# Mutating a nanobody against antibiotic biosynthesis monooxygenase

The target is antibiotic biosynthesis monooxygenase from an Acidimicrobiaceae bacterium.

Target sequence: MITVIARWVADEGKDGELESLLGQLAVASRSEKGCIAYQPLRHKEEKNVFAICEQYVDEDAFEDHKNSSHFQELVIARALPLLAERQVDVFSNI

Starting nanobody, numbered sequentially along the chain: QVQLQESGGGLVQAGGSLRLSCAASGTLLDSDYIGWYRQAPGKQREWVAGIIGVDTTYYADFVKGRFTISRDNAKNTVFLQMNSLKPEDTAVYYCNRYSFSGNSADTPWGKGTQVTVSS

Co-folded model of the target and the binder:
Amino acid sequence: MITVIARWVADEGKDGELESLLGQLAVASRSEKGCIAYQPLRHKEEKNVFAICEQYVDEDAFEDHKNSSHFQELVIARALPLLAERQVDVFSNI
Amino acid sequence: QVQLQESGGGLVQAGGSLRLSCAASGTLLDSDYIGWYRQAPGKQREWVAGIIGVDTTYYADFVKGRFTISRDNAKNTVFLQMNSLKPEDTAVYYCNRYSFSGNSADTPWGKGTQVTVSS
């Protein structure tokens, strides 16, 4: 089982659109067979700072997520252009 | 840490062609997604095309076969061949990386390269 922690910072004025996209992405991602959890988070104080806590059954499941049509359409084509910064860290569960 | 540099923009007449380059300062992994984006004045940045590895490619609908993305691992560079250019293609073009290797930070947006298509 693997956990993915993403930190996404929206460009100025793009936080509302990013939040909406994250809602759509969460619904689509939770439908994946190997996705255990997909939880977008918004920073309590910094309106443009978001995180995503994701869990997958194995690395093949995470690969399936990255190759999905909703990843291409919602992350690559729509979310990325709204971001000033992003970081992704992948962890093995202990 | 990988940094990306855009080049190859310029002024071209409608119907003309340009080839943009996205040169990386570090090794691009086969799992890395490299995408081209563009931003016209007063508009949002929009996705144009992307590549994973050397032959898995994606295109926005508005390019309709006019643009071709490719990757040359020997040169550590991704190219965007733009043919049949239209005035609405006028924008600053950016490349960006989404790393799937984990435990990595992507570079911020660069300065881009200006493409101007005259009618």
């Amino acid at each position: 089982m693997i956990t993915v922690i993403a930190r996404w910072v929206a460009d100025e004025g793009k936080d509302g659109e990013l939040e909406s996209l994250l809602g759509q992405l969460a619904v689509a991602s939770r439908s994946e067979k190997g996705c255990i959890a997909y939880q977008p988070l918004r920073h309590k104080e910094e309106k443009n700072v978001f995180a995503i806590c994701e869990q997958y059954v194995d690395e093949d499941a995470f690969e399936d997520h990255k190759n999905s049509s909703h990843f291409q359409e919602l992350v690559i084509a729509r979310a990325l252009p709204l971001l000033a910064e992003r970081q992704v860290d992948v962890f093995s569960n202990i | 840490q990988v940094q990306l540099q855009e080049s190859g923009g310029g002024l071209v007449q409608a119907g003309g062609s340009l080839r943009l380059s996205c040169a990386a300062s570090g090794t691009l992994l086969d799992s890395d997604y490299i995408g081209w984006y563009r931003q016209a004045p007063g508009k949002q940045r929009e996705w144009v095309a992307g590549i994973i590895g050397v032959d898995t490619t994606y295109y926005a609908d508005f390019v309709k076969g006019r643009f071709t993305i490719s990757r040359d691992n020997a040169k550590n560079t991704v190219f965007l061949q733009m043919n049949s250019l239209k005035p609405e293609d006028t924008a600053v073009y950016y490349c960006n990386r989404y790393s799937f290797s984990g435990n990595s930070a992507d570079t911020p947006w660069g300065k881009g390269t200006q493409v101007t298509v005259s009618s």

All structures and outcomes here are a model's predictions, plausible but untested by experiment.

## A to Q at position 105

The binder's A105, in the CDR3 loop, rests against target Q87. Does glutamine here strengthen the binder's hold?

No, predicted binding stays roughly where it was. Q105 meets the same residue, so its extra length seems to add little. The starting design stays.

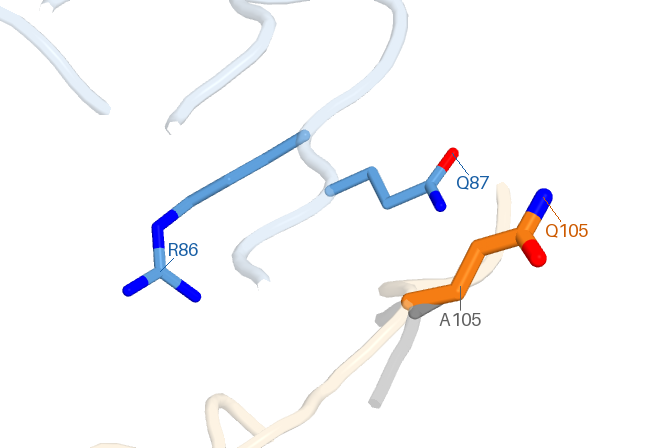
A to Q at position 105, with the old side chain gray, the new one orange, and target R86 and Q87 blue. Each close-up shows one of several predicted models, with close polar atoms joined by dashes; only those that persist from model to model count as bonds in the text.

## L to I at position 28, D to S at 30, V to S at 54, D to S at 106

Of these binder residues, only D106 steadily touches the target, forming a salt bridge with its R86. Is this variant going to bind worse?

Yes, far worse in the model, which finds no reliable pose. Losing the charge pair is a plausible cause, though untested alone. The variant is dropped.

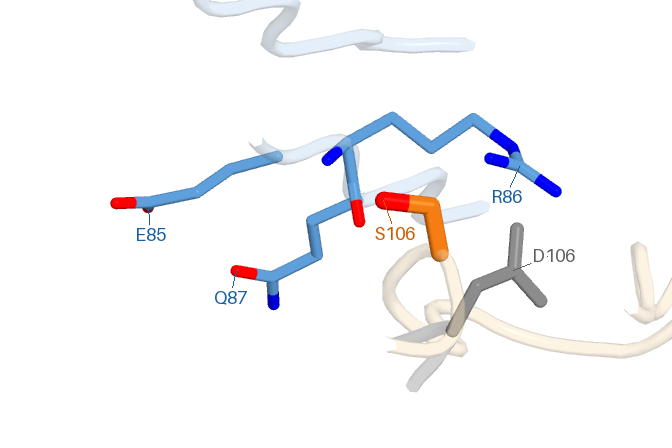
D to S at position 106, laid onto the earlier pose beside target E85, R86 and Q87.

## Y to L at position 33, Y to E at 98, A to L at 105

The binder's Y33, in CDR1, touches target I76. Its Y98 lies against target F71, L80 and V88, and its A105 against target Q87. Should this combination be avoided?

Yes, predicted binding drops sharply, and the variant is discarded. Its placement is uncertain, but burying glutamate among hydrophobic side chains is probably costly.

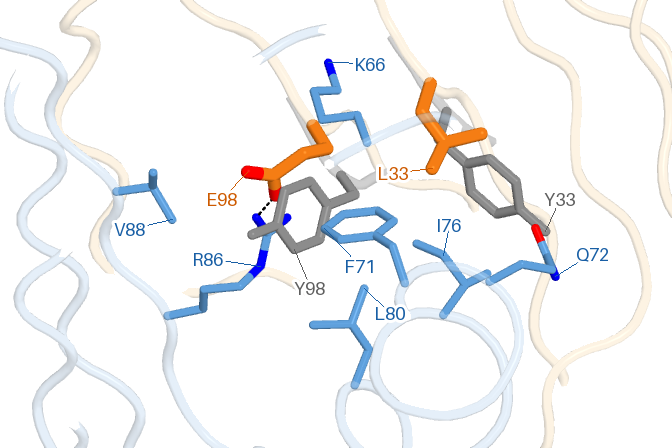
Y to E at position 98 and Y to L at 33, with target F71, I76, L80 and V88.

## Y to L at position 33

This time only the tyrosine against target I76 changes. Is binding lower or higher afterward?

Lower, the model predicts, so tyrosine stays. Leucine still reaches I76, but its shape may fit this spot less well.

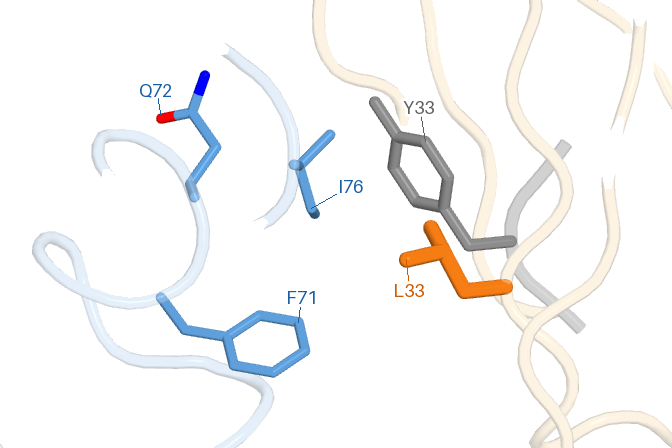
Y to L at position 33, with target F71, Q72 and I76.

## N to D at position 103

The binder's N103 hydrogen-bonds to the backbone of target V90. Does aspartate tighten the hold?

No, computed binding is about the same, and the mutation is left out. D103 only grazes target V88, and two nearby hydrogen bonds disappear. New packing against target V75 and F62 may compensate.

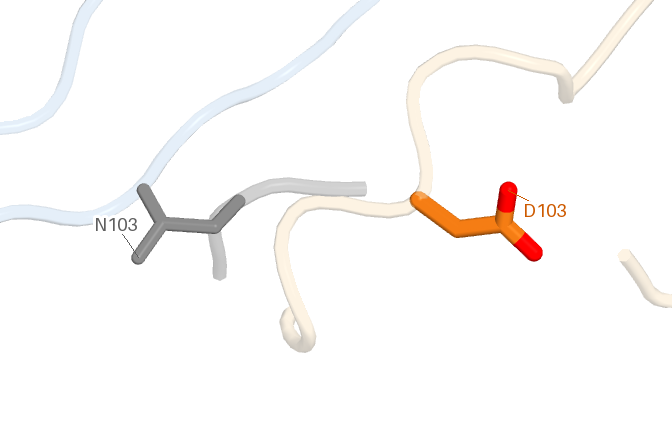
N to D at position 103, with the old binder laid onto the new pose.

## A to P at position 105

Proline replaces the alanine beside target Q87. Is this variant going to bind worse?

No, it is predicted to bind better, and becomes the best design so far. P105 has no steady contact, but binder F100 gains packing against target L80, and binder S101 hydrogen-bonds to target K66. Proline restricts the backbone, so it may help by shaping the loop.

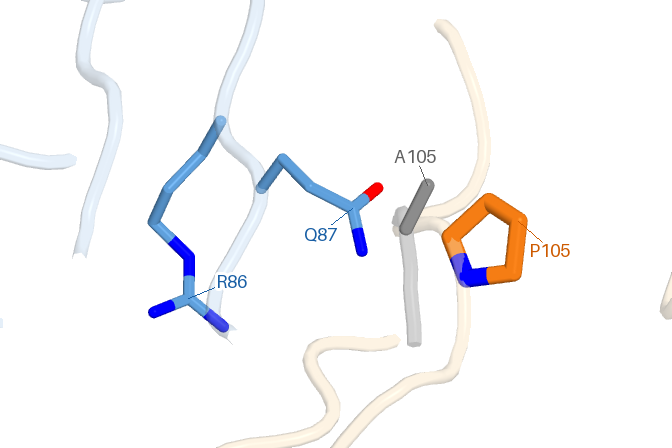
A to P at position 105, with target R86 and Q87.

## Y to L at position 58, G to M at 102, N to Y at 103, S to N at 104

The binder's Y58, in CDR2, leans on target Q72. Its G102 brushes target V88, while its N103 and S104 now lack steady contacts. Should these mutations be avoided?

Yes, modelled binding falls steeply, and none is kept. No dependable pose emerges to explain why, although three larger neighbors could crowd the loop.

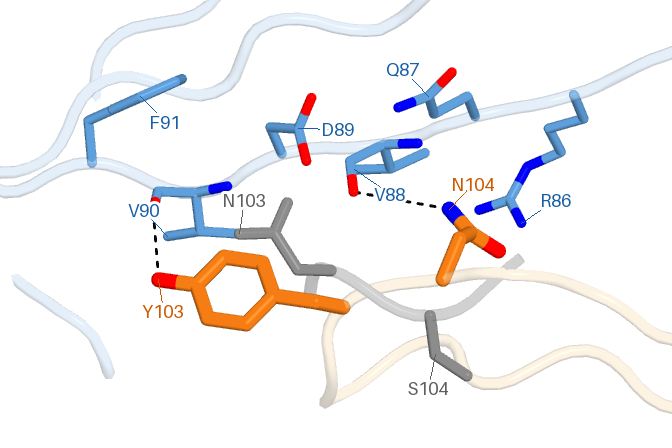
N to Y at position 103 and S to N at 104, with target residues R86 through F91.

## Y to F at position 98, S to Q at 101, S to G at 104, P to G at 105

Binder Y98 touches target L80, and binder S101 hydrogen-bonds to target K66. The other two lack steady partners. Is binding lower or higher afterward?

Lower by prediction, so the variant is set aside. F98 meets target F71, I76 and R86, and Q101 and G104 find hydrogen bonds, but binder F100 loses much of its packing. The glycines may loosen the loop.

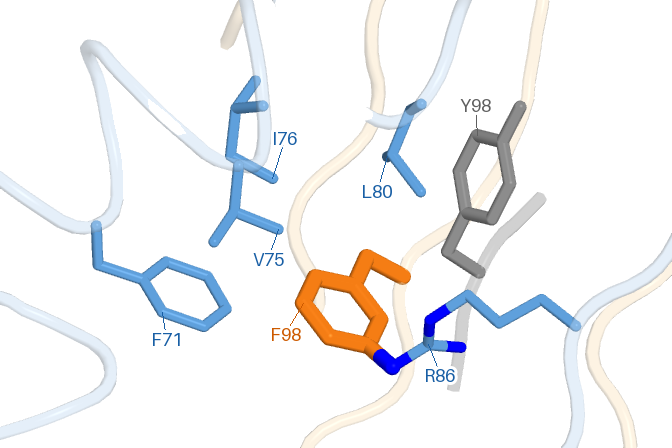
Y to F at position 98, with target F71, V75, I76, L80 and R86.

## Y to L at position 58, F to L at 100

Binder Y58 touches target Q72, and binder F100 nestles among target K66, F71, I76, L80 and R86. Do two leucines strengthen the hold?

No, predicted binding gets much weaker, so both rings stay. Lost packing may be responsible, but the pose is unreliable and neither mutation can be singled out.

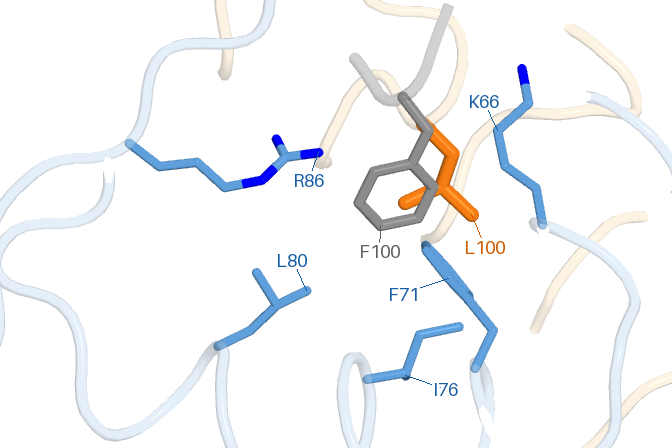
F to L at position 100, with target K66, F71, I76, L80 and R86.

## F to Y at position 100, G to Y at 102, D to E at 106

The binder's F100 occupies that same cluster, its G102 skims target V88, and its D106 pairs with target R86. Is this variant going to bind worse?

Yes, far worse by prediction, and it is dropped. The model cannot place it securely. Glutamate keeps the charge, so added bulk or length may be the trouble.

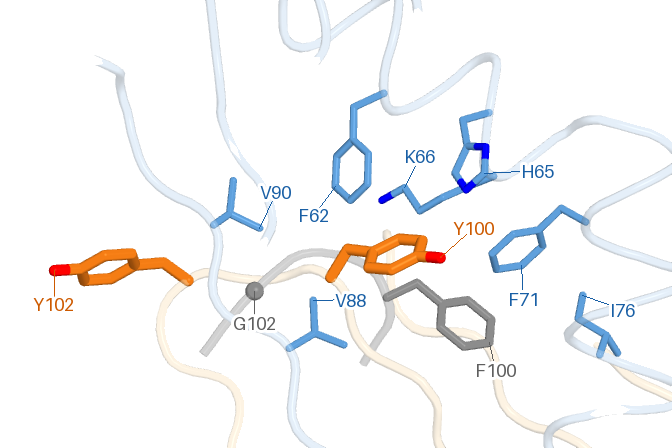
F to Y at position 100 and G to Y at 102, with target F62, K66, F71 and V88.

## Y to I at position 33, Y to F at 58, N to P at 103, S to T at 104

Binder Y33 and Y58 touch target I76 and Q72, respectively. The other two lack steady contacts. Should this set be avoided?

No, it boosts predicted binding, and all four mutations carry forward. The pose shifts: I33 reaches target F71 as well as I76, F58 keeps target Q72, and P103's backbone hydrogen-bonds to target Q87, which T104 grazes. Snugger hydrophobic packing and a stiffer loop may both contribute.

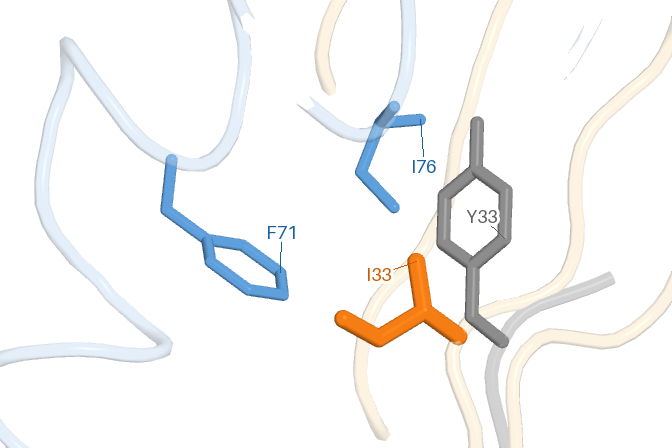
Y to I at position 33, with target F71 and I76.

## T to R at position 56, Y to F at 98, T to S at 107

Binder T56 has no steady partner, and binder T107 brushes target R86. Binder Y98 now hydrogen-bonds to target W8 within a largely hydrophobic patch. Is binding lower or higher afterward?

Higher in the model, making this the best design so far. R56 hydrogen-bonds to target N67, F98 gives up W8 but stays against target F71, V75 and I76, and S107 makes only glancing contact. Arginine's reach may help, though it is not tested alone.

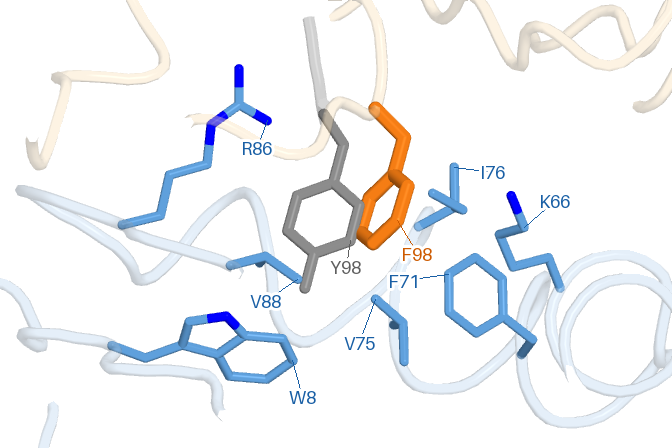
Y to F at position 98, with target W8, F71, V75 and I76.

## F to D at position 100, S to D at 101

Binder F100 now rests on target F62 and K66, while binder S101 shares a backbone hydrogen bond with target V88. Do two aspartates strengthen the hold?

Yes, computed binding strengthens, and both are kept. D100 touches target F62 and V88 and forms a salt bridge with target K66, which may outweigh repulsion from target E63 nearby. D101 hardly reaches V88.

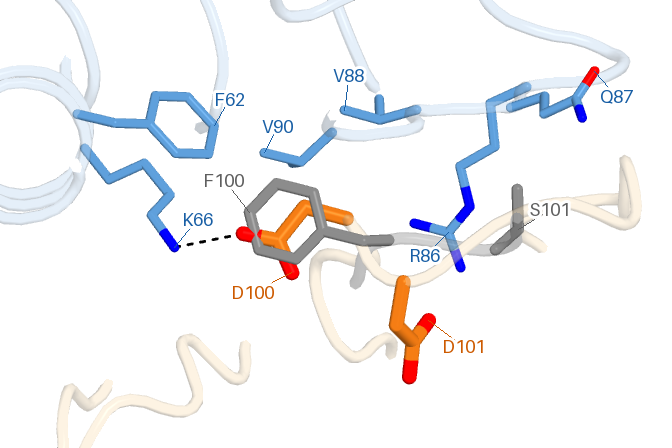
F to D at position 100 and S to D at 101, with target F62, K66 and V88.

## R to Q at position 56, D to V at 106

Binder R56 hydrogen-bonds to target N67, and binder D106 holds target R86 by backbone and charge. Is this variant going to bind worse?

Yes, it is expected to bind far worse, and is discarded. Both replacements merely brush the old partners, so the lost polar bonds are the likely cause.

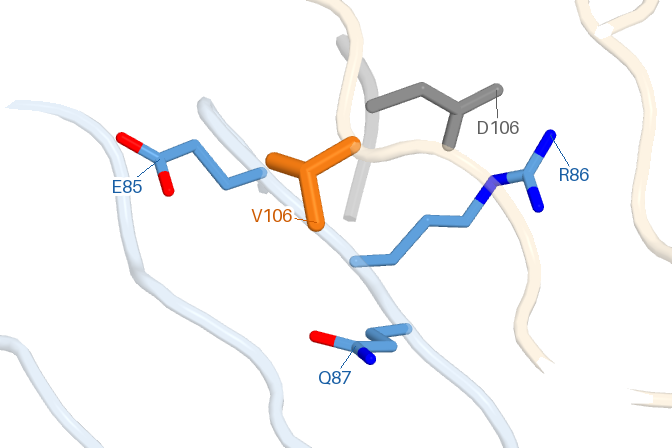
D to V at position 106, with target E85, R86 and Q87.

## S to L at position 31, R to I at 56, P to T at 105

The binder's S31 grazes target E63, its R56 bonds to target N67, and its P105 now lies against target E85 and Q87. Should these mutations be avoided?

Yes, predicted binding drops steeply, and none is kept. L31 settles against E63, but I56 loses the bonds to N67 and T105 scarcely reaches the target. Losing proline may also relax the loop.

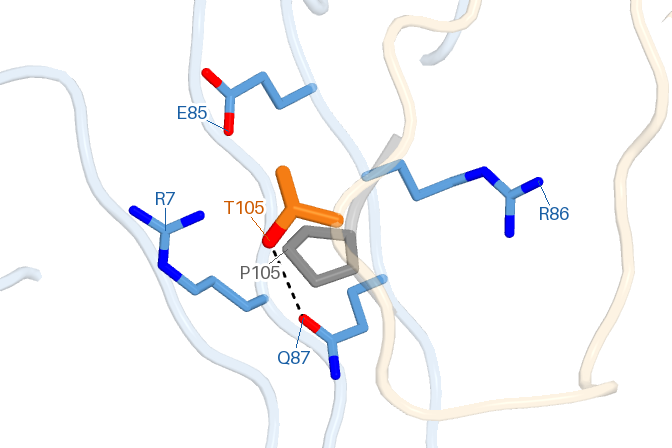
P to T at position 105, with target E85, R86 and Q87.

## S to T at position 31, F to M at 98

Binder S31 skims target E63, and binder F98 contacts target K66, F71 and I76. Is binding lower or higher afterward?

Neither; it is predicted to be essentially the same, so the best design so far stands. T31 leans on E63, and M98 on target F71, L80 and R86. Flexible, hydrophobic methionine seems an adequate substitute for the ring.

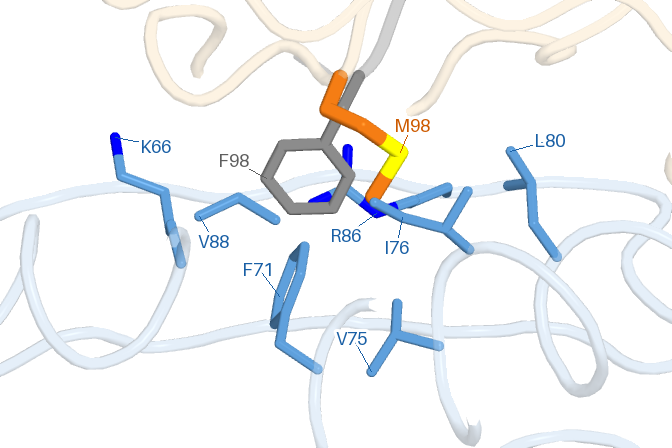
F to M at position 98, with target F71, I76, L80 and R86.

## F to H at position 98, S to G at 107, P to A at 108

The binder's F98 meets target K66, F71 and I76, its S107 brushes target A84 through R86, and its P108 rests on target L80 and R86. Do these mutations strengthen the hold?

No, modelled binding gets much weaker, and they are dropped. H98 moves to L80 and R86, while G107 and A108 make little contact. A more polar ring and a looser loop could both hurt.

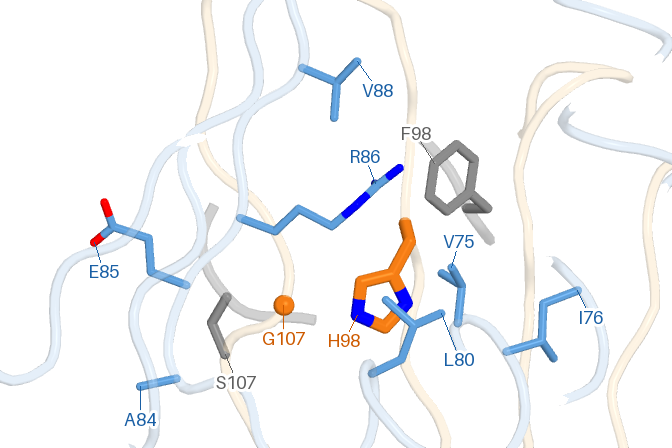
F to H at position 98 and S to G at 107, with target I76, L80, A84 and R86.

## The resulting design and what the target wants

The best design overall is the variant that introduces D100 and D101. It also carries I33, R56, F58, F98, P103, T104, P105 and S107, and is predicted to bind far better than the start, with a confidently modelled interface.

Final sequence: QVQLQESGGGLVQAGGSLRLSCAASGTLLDSDIIGWYRQAPGKQREWVAGIIGVDRTFYADFVKGRFTISRDNAKNTVFLQMNSLKPEDTAVYYCNRFSDDGPTPDSPWGKGTQVTVSS

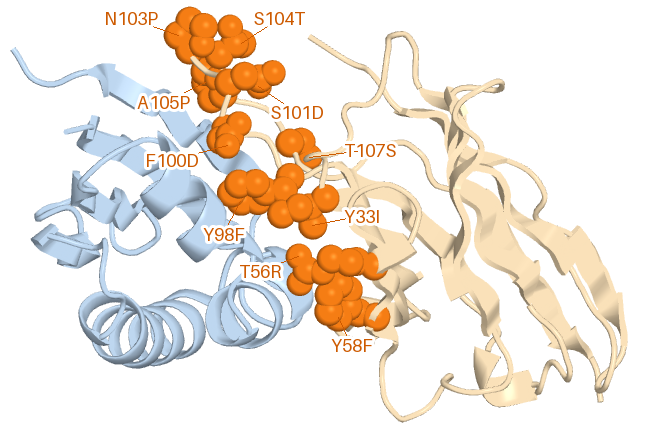
The final complex, with the target pale blue, the binder pale orange, and side chains that differ from the start as orange spheres.

The predictions favor hydrophobic cover for the target's helical F71, I76, A77, L80 and P81, supplied by binder I33, F98 and P108 and framework Y37, W47 and W109. Methionine appears tolerated at 98, whereas variants with glutamate or histidine there fare badly.

Around that patch, they favor matched polar partners: binder D106 with target R86, binder D100 with target K66, binder R45 with target D11, and binder R56 with target N67. CDR3 also runs along target R86 through V88 with backbone hydrogen bonds, and its proline at 105 is the only predicted gain traced to a single mutation.

The predictions disfavor leucine at binder position 33 and variants that replace binder R56, G102, P105, D106 or P108, though those five change only alongside other mutations.